# Mutating a minibinder against a Desulfurococcus phosphoesterase

The target is a RecJ domain phosphoesterase from Desulfurococcus.

Target sequence: MGRADLVSLITKNKSIRILTDTSLDSLLAAGILMKTLREHNFTVRVTLDAKTVIDERDFPTIMINLPPLNQSMHASISYERDHTATGSVASTLDDLFALEWWDKALSIVAGLYRGLYDFKEGKFKGVEDRILRELLDNKKLEEAPTLPRAWGIKRVGFVSAFRRTLIPFMQGFTGNPDSIRGLASKVFGKDPDQLRNIDASNEKELDLLLNFLMELAKALNLSINELSNKILGDFVIPPDVFGELELQLSEAMGGLLVFGSLFKDSPLHVVSVSLDPSILPSILSIYDSYIDEASSVLGMVIPEWLAKRGDYIDVEEYFERPGLIVDILADLNALPPNKPVSILYNGQRVTELRELLRIGVKPEEAYTLCDEVQLCVVKQ

Starting binder: MDEKEIFLEMLKEIAEQLKELQKRNEEGGDVKEYRKERRELIEMFNELMFLFLIALGVIDFYRR

A model of the two together, with the target as the first chain:
């Protein structure tokens, strides 16, 4: 459905608007679309201003993770239970235009973001698995089947990587390096940061990792299978492929999520990663400078909010958008069904357009309720 | 060097300054001063990212 509508729209139109929600999946998909279509002589612009489809409803529009308002002029591409919007776009465009490897790698990042990797089967559920196999075969990506998806695990050490990991959110441990060190020291003895070779064929280090994960699962009230599916198995772009930087895909995902909530305009900046991948190391430097403090704050305020279910989450000094918190709560299956997740921004409760749609605000109304970057004031 | 390349080089320089600031803070120093300097660098990065997006053609200048 979405693929056929996309192909029909781009076959019939050379001027196209792209409107996305602010999820990482949508922003990566938008960048791939914009880059690829512009290279093939389309006139194309990305916007977050949903009012444009109210005001100019008949303009040819690709709607990414957003309901269409015009059945003939809007092509809708959305994630599903088995694939991402990014993966769907990449597969469709690759069939038409032969995509570059980087855009395919961003589909794997989106697959990790949507939780579509099955650790036990060692694969994605849908189209991302075919893309993954191609990247592995062409040596653009290396599989690390026992590497924790803890952010920066190969770069910053075991305790630091686990404390900065916001997805999966590990209540009591995320943002809490002393708690992680305490649990790890119980299992490893005195120096957990010596486990930098976890995905090597070192059976002793793998056994220590698995014992740590068993204790962590117990502390989180998860089975070891549930935790393993959230935290085990990652992918790395080798340094000779990506500008002398070894890139852990889960850390790239995390860095883009953190950066994407830092400023009001950050979602637009994330689109640039597909257009010019050389910006990504700089974005990751911003993340790296911020993540220890940000994770400490979120390690306190997320559990407090889960216990009290207040009207908003107070991170005003740290984030200008609620998107990262929405993504954390989605991973926890803790999104309120009838209230949008919100934070304070300039003294006002703000949410995102995708949250209004999630709680059932009809698209034609929802598209009028937010500003030009999909921040929406919530009235009590 | 075109506008895109100019803004990209400036963004990379800010990222490098941020790495040096973080290293200096890890060696000791005033946490309040570190946070102030970090915020100034990150805000500058945000403004240059906006100009970079205009140079890439993602957005028009007057839409901000």
């Amino acid at each position: 459905m979405g693929r056929a509508d996309l192909v029909s729209l781009i076959t019939k139109n050379k001027s196209i608007r792209i409107l996305t929600d602010t999820s990482l999946d949508s922003l990566l998909a938008a960048g791939i679309l914009m880059k690829t279509l512009r290279e093939h002589n389309f006139t194309v612009r990305v916007t977050l201003d949903a009012k444009t489809v109210i005001d100019e409803r008949d303009f040819p529009t690709i709607m990414i993770n957003l309901p269409p308002l015009n059945q003939s002029m809007h092509a809708s591409i959305s994630y599903e239970r088995d694939h991402t919007a990014t993966g769907s776009v990449a597969s469709t465009l690759d069939d038409l235009f032969a995509l570059e490897w980087w855009d395919k790698a961003l589909s794997i990042v989106a697959g990790l973001y949507r939780g579509l990797y099955d650790f036990k089967e060692g694969k994605f559920k849908g189209v991302e698995d075919r893309i993954l196999r191609e990247l592995l075969d062409n040596k653009k990506l290396e599989e690390a089947p026992t590497l924790p998806r803890a952010w920066g695990i190969k770069r910053v050490g075991f305790v630091s990587a686990f404390r900065r990991t916001l997805i999966p959110f590990m209540q009591g441990f995320t943002g809490n390096p002393d708690s992680i060190r305490g649990l790890a020291s119980k299992v490893f003895g005195k120096d957990p940061d010596q486990l930098r070779n976890i995905d090597a064929s070192n059976e002793k280090e793998l056994d220590l990792l698995l014992n740590f994960l068993m204790e962590l699962a117990k502390a989180l009230n998860l089975s070891i299978n549930e935790l393993s599916n959230k935290i085990l198995g990652d992918f790395v772009i080798p340094p000779d492929v990506f500008g002398e930087l070894e890139l852990q895909l889960s850390e790239a995902m995390g860095g883009l999520l953190v950066f994407g909530s830092l400023f009001k305009d950050s979602p637009l900046h994330v689109v640039s990663v597909s257009l010019d991948p050389s910006i990504l190391p700089s974005i990751l430097s911003i993340y790296d400078s911020y993540i220890d403090e940000a994770s400490s704050v979120l390690g306190m305020v997320i559990p407090e909010w889960l216990a009290k279910r207040g009207d908003y989450i107070d991170v005003e000094e740290y984030f200008e958008r609620p998107g990262l918190i929405v993504d954390i709560l989605a991973d926890l299956n803790a999104l309120p069904p009838n209230k949008p997740v919100s934070i304070l921004y300039n003294g006002q409760r703000v949410t995102e357009l995708r949250e209004l749609l999630r709680i059932g605000v009809k698209p034609e109304e929802a598209y009028t309720l937010c500003d030009e970057v999909q921040l929406c004031v919530v009235k009590q | 060097m075109d506008e895109k390349e100019i803004f990209l080089e400036m963004l990379k320089e800010i990222a490098e300054q941020l790495k040096e600031l973080q290293k200096r803070n890890e060696e000791g120093g005033d946490v309040k001063e570190y946070r102030k300097e970090r915020r100034e660098l990150i805000e500058m990065f945000n403004e240059l990212m906006f100009l970079f997006l205009i140079a890439l053609g993602v957005i028009d200048f007057y839409r901000r």

All structures and binding changes here are computational predictions, not measurements.

## R64A

True or false: R64A strengthens binding? False; predicted binding is essentially unchanged. The binder's last residue has no steady target contact as either arginine or alanine, which probably explains the tie. The starting binder remains the working design.

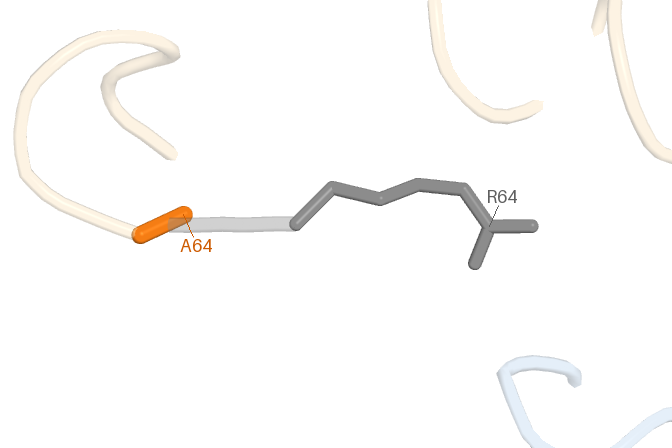
R64A, with no target residue near enough to draw; close-ups show old side chains in gray, new ones in orange and target residues in blue. In every panel, a dashed line is a polar contact in that particular model; a bond that most other predictions lack is treated as absent in the text.

## R64I

Does R64I damage binding? It doesn't; modelled binding is stable. Isoleucine finds no lasting partner either, so a greasy side chain seems to offer nothing at this tip. Arg64 stays.

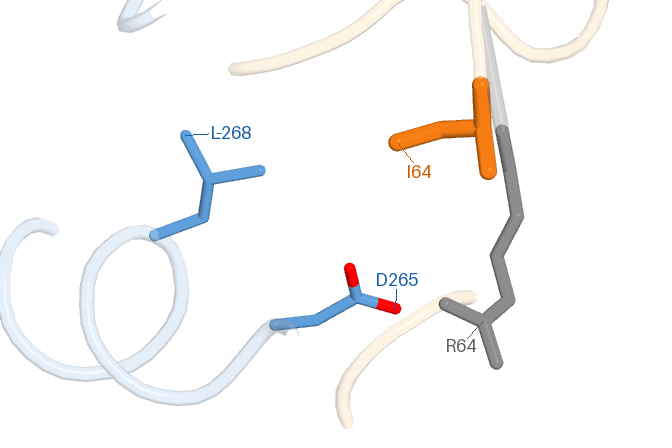
R64I, with target Asp265 and Leu268.

## R38E

Does binding get worse or better with R38E? Worse, the prediction says. In the binder's second helix, Arg38 forms a salt bridge with target Glu293, lies against target Ser289 and hydrogen-bonds to its backbone. Glutamate manages only a hydrogen bond to Ser289. Reversing the charge near an acidic partner is the likely cost, and Arg38 stays.

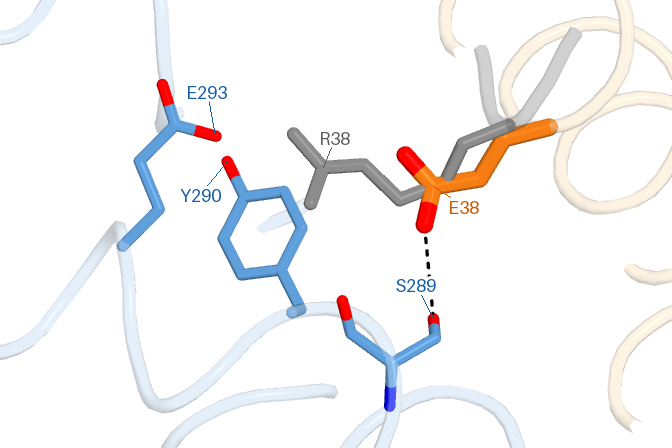
R38E, with target Ser289, Tyr290 and Glu293.

## I42S

True or false: the I42S mutant would outperform the working design? True, it is predicted to bind better. Ile42, in the second helix, rests against target Phe263 and Ile286. Serine keeps Phe263 and trades Ile286 for contact and a hydrogen bond with target Tyr290, suggesting that a small polar group suits this spot.

The first helix also adjusts: binder Lys4 and Leu8 reach target Asp276, while Leu11 leaves target Ile279. Similar shifts accompany R38E, so they are unlikely to explain the gain alone. I42S joins the working design.

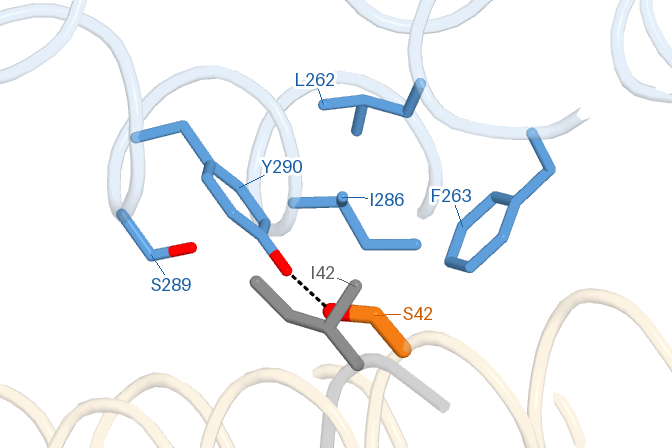
I42S, with target Leu262, Phe263, Ile286, Ser289 and Tyr290.

## E26Y

True or false: E26Y strengthens binding? False; computed binding hardly moves. Neither glutamate nor tyrosine engages the target from this position in the first helix, so the aromatic ring presumably goes unused. Glu26 stays.

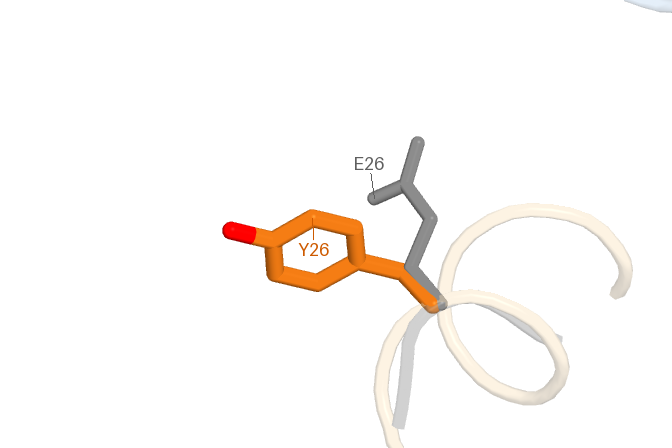
E26Y, with no target residue near enough to draw.

## N46E

Does N46E damage binding? It does; predicted binding suffers. Asn46, in the second helix, touches target Phe263 and hydrogen-bonds to target Asp265 and His269. Glutamate retains Phe263 and a backbone bond to His269, but loses the side-chain bonds and puts negative charge beside Asp265. An amide can donate hydrogen bonds where a carboxylate cannot, so lost bonding and repulsion probably both matter. Asn46 stays.

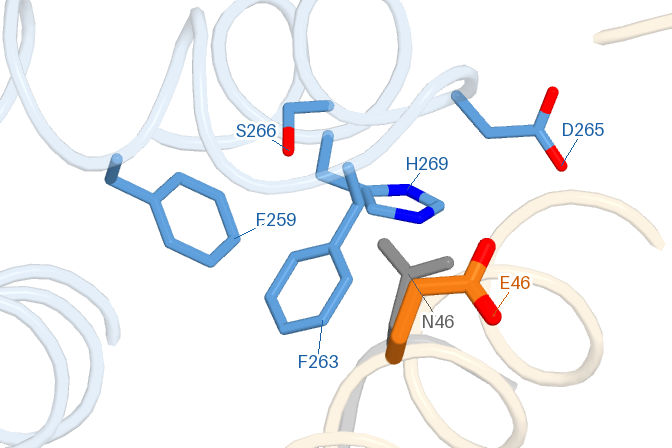
N46E, with target Phe259, Phe263, Asp265, Ser266 and His269.

## V58A

Is binding worse or better with V58A? Most likely neither, going by the prediction. Val58, in the binder's tail loop, nestles against the target's Met34, Arg38 and Val46. Alanine keeps only the Met34 packing, but the backbone-to-backbone hydrogen bond with Val46, on a target strand, survives. That bond may matter more than side-chain bulk. The mutation is not adopted.

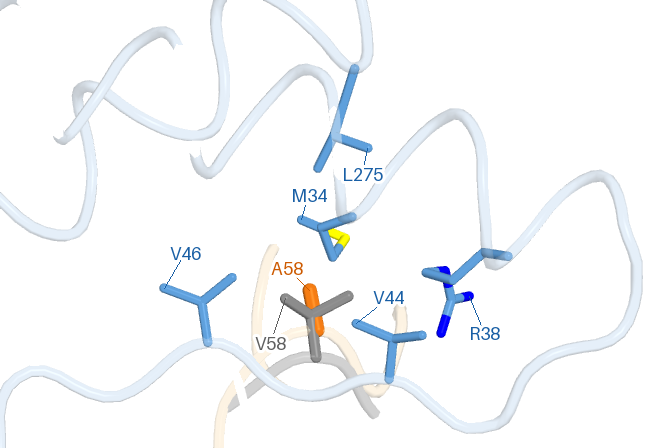
V58A, with target Met34, Arg38, Val44, Val46 and Leu275.

## Y34F

True or false: the Y34F mutant would outperform the working design? False, the two are predicted to tie. Tyr34, in the second helix, hydrogen-bonds to the backbone of target Ser289; phenylalanine lacks the hydroxyl and only grazes that residue. The bond from binder Ser42 to target Tyr290 also disappears, cautioning against crediting it alone for the I42S gain. New contacts, binder Lys19 with target Ser285 and binder Tyr62 with target Asp265, may compensate. Tyr34 stays.

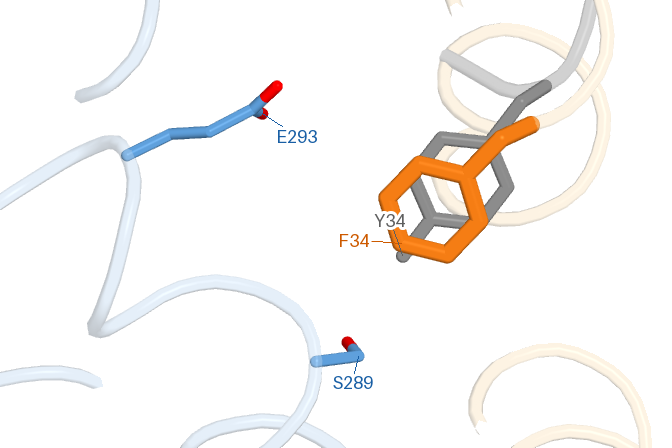
Y34F, with target Ser289 and Glu293.

## G57D

True or false: G57D strengthens binding? True, predicted binding improves. Gly57, in the tail loop, hydrogen-bonds through its backbone to Arg45 on a target strand. Aspartate preserves that bond and adds a salt bridge to the same arginine. The Lys19 and Tyr62 contacts appear here too, but they came without a net gain in Y34F, making the charge pair the likelier explanation. The working design now carries I42S+G57D.

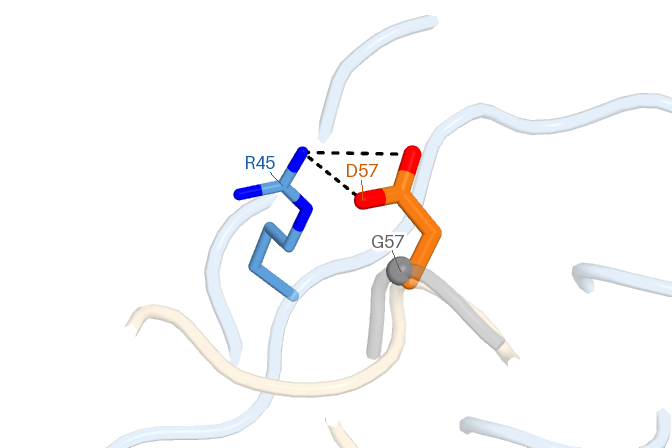
G57D, with target Arg45.

## L53Y

Does L53Y damage binding? It does; modelled binding suffers badly. Leu53, late in the second helix, sits against target His269 and Ser272, while tyrosine holds only Ser272. Distant contacts vanish too: binder Lys4, Lys19 and Arg39 let go of target Leu275, Ser285 and Leu262, respectively. The larger ring plausibly fits poorly and disturbs how the whole binder sits. Leu53 stays.

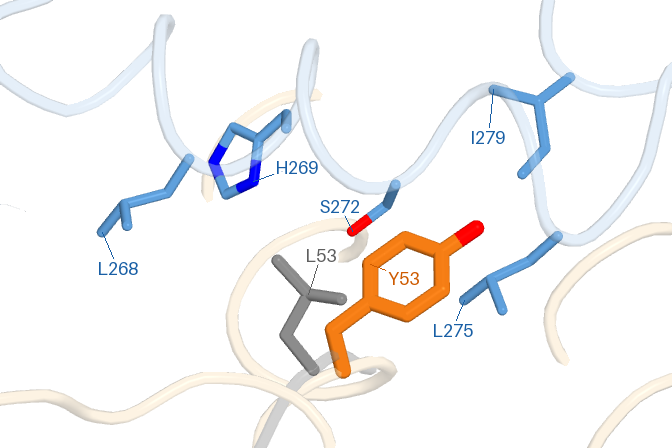
L53Y, with target Leu268, His269, Ser272, Leu275 and Ile279.

## L18V

Will L18V make binding worse or better? Most likely neither; the predictions are about level. From the first helix, Leu18 reaches target Ile286 and Ser289. The shorter valine still meets Ile286, which may be the hydrophobic contact that counts, although some contacts elsewhere slip away. Leu18 stays.

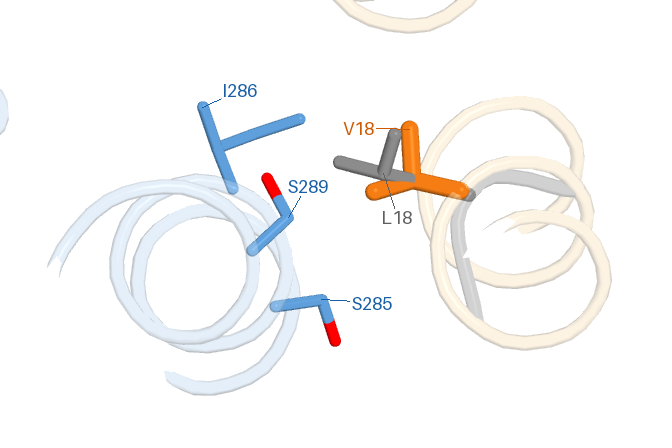
L18V, with target Ser285, Ile286 and Ser289.

## M49L

True or false: the M49L mutant would outperform the working design? False, a tie is expected. Met49, in the second helix, leans on target His269. Leucine does likewise and adds target Phe259, while binder Phe50 gains contact with His269. The extra packing brings no clear benefit, and the contacts do not show why. Met49 stays.

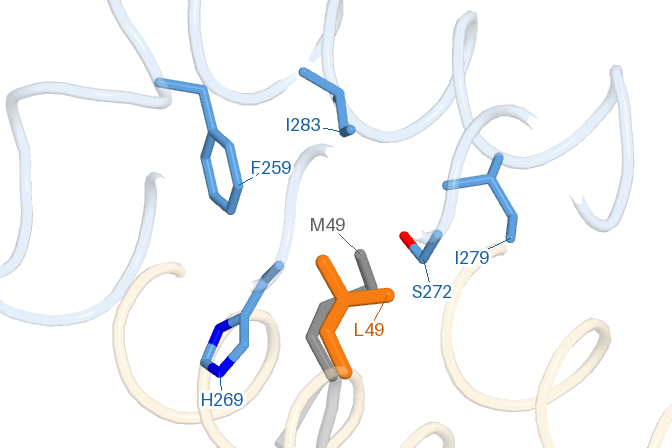
M49L, with target Phe259, His269, Ser272, Ile279 and Ile283.

## Y34F with Asp57 in place

True or false: Y34F strengthens binding in this background? False; computed binding is again essentially unchanged. The hydrogen bond to target Ser289 is lost, and the ring merely brushes Ser289 and Glu293. The repeated tie suggests that the hydroxyl is dispensable. The working design keeps Tyr34.

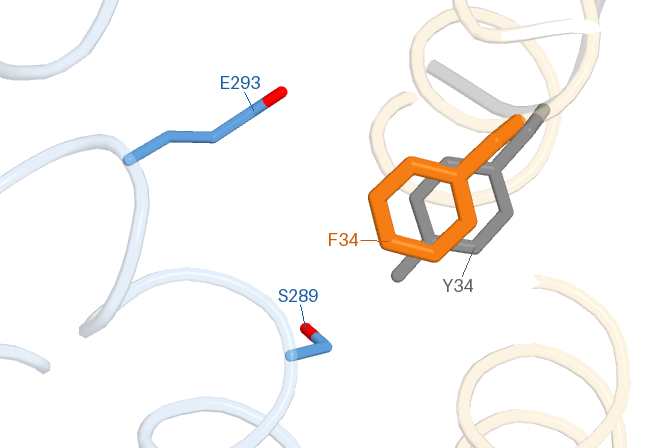
Y34F, with target Ser289 and Glu293.

## E43K

Does E43K damage binding? It doesn't; predicted binding holds steady. Glu43, in the second helix, touches target Phe263 and lies near the like-charged target Glu320. Lysine keeps the packing and removes that pairing, but forms no salt bridge. Any repulsion here was perhaps mild to begin with. Glu43 stays.

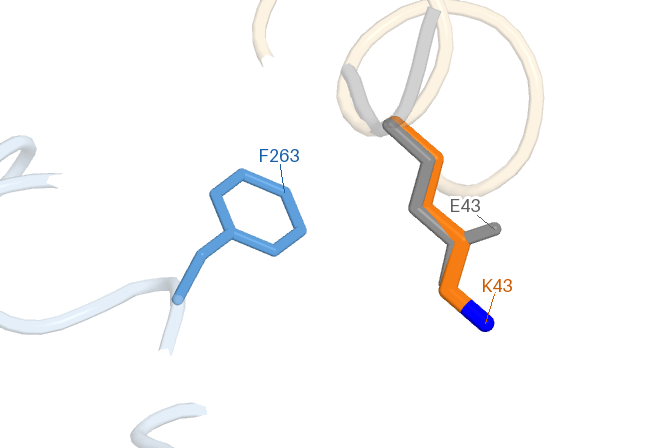
E43K, with target Phe263.

## The resulting design

The best design overall is I42S+G57D, predicted to bind better than the starting binder and with a confidently modelled interface.

Final binder: MDEKEIFLEMLKEIAEQLKELQKRNEEGGDVKEYRKERRELSEMFNELMFLFLIALDVIDFYRR

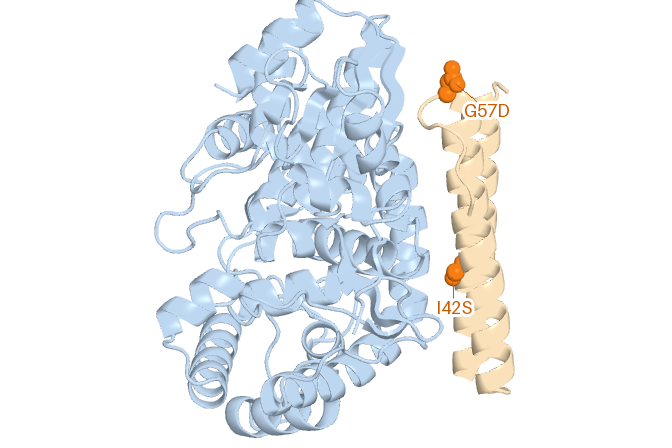
The final complex, with the target in pale blue, the binder in pale orange and the I42S and G57D side chains as orange spheres.

## What this target wants

The predictions favor a second helix that mixes packing with well-placed polar groups: arginine at binder position 38 for target Glu293, small polar serine at 42 near target Tyr290, a neutral amide at 46 for target Asp265 and His269, and leucine at 53 against target His269 and Ser272. Binder Phe45, never mutated, supplies hydrophobic contact with target Phe259, Ile283 and Ile286.

In the tail, they favor aspartate at 57, which joins binder Asp60 in pairing with target Arg45. Binder positions 18, 26, 34, 43, 49, 58 and 64 tolerate the substitutions tried, without clear gain. The changes to avoid, by these predictions, are negative charge at 38 or 46 and, above all, a bulky tyrosine at 53.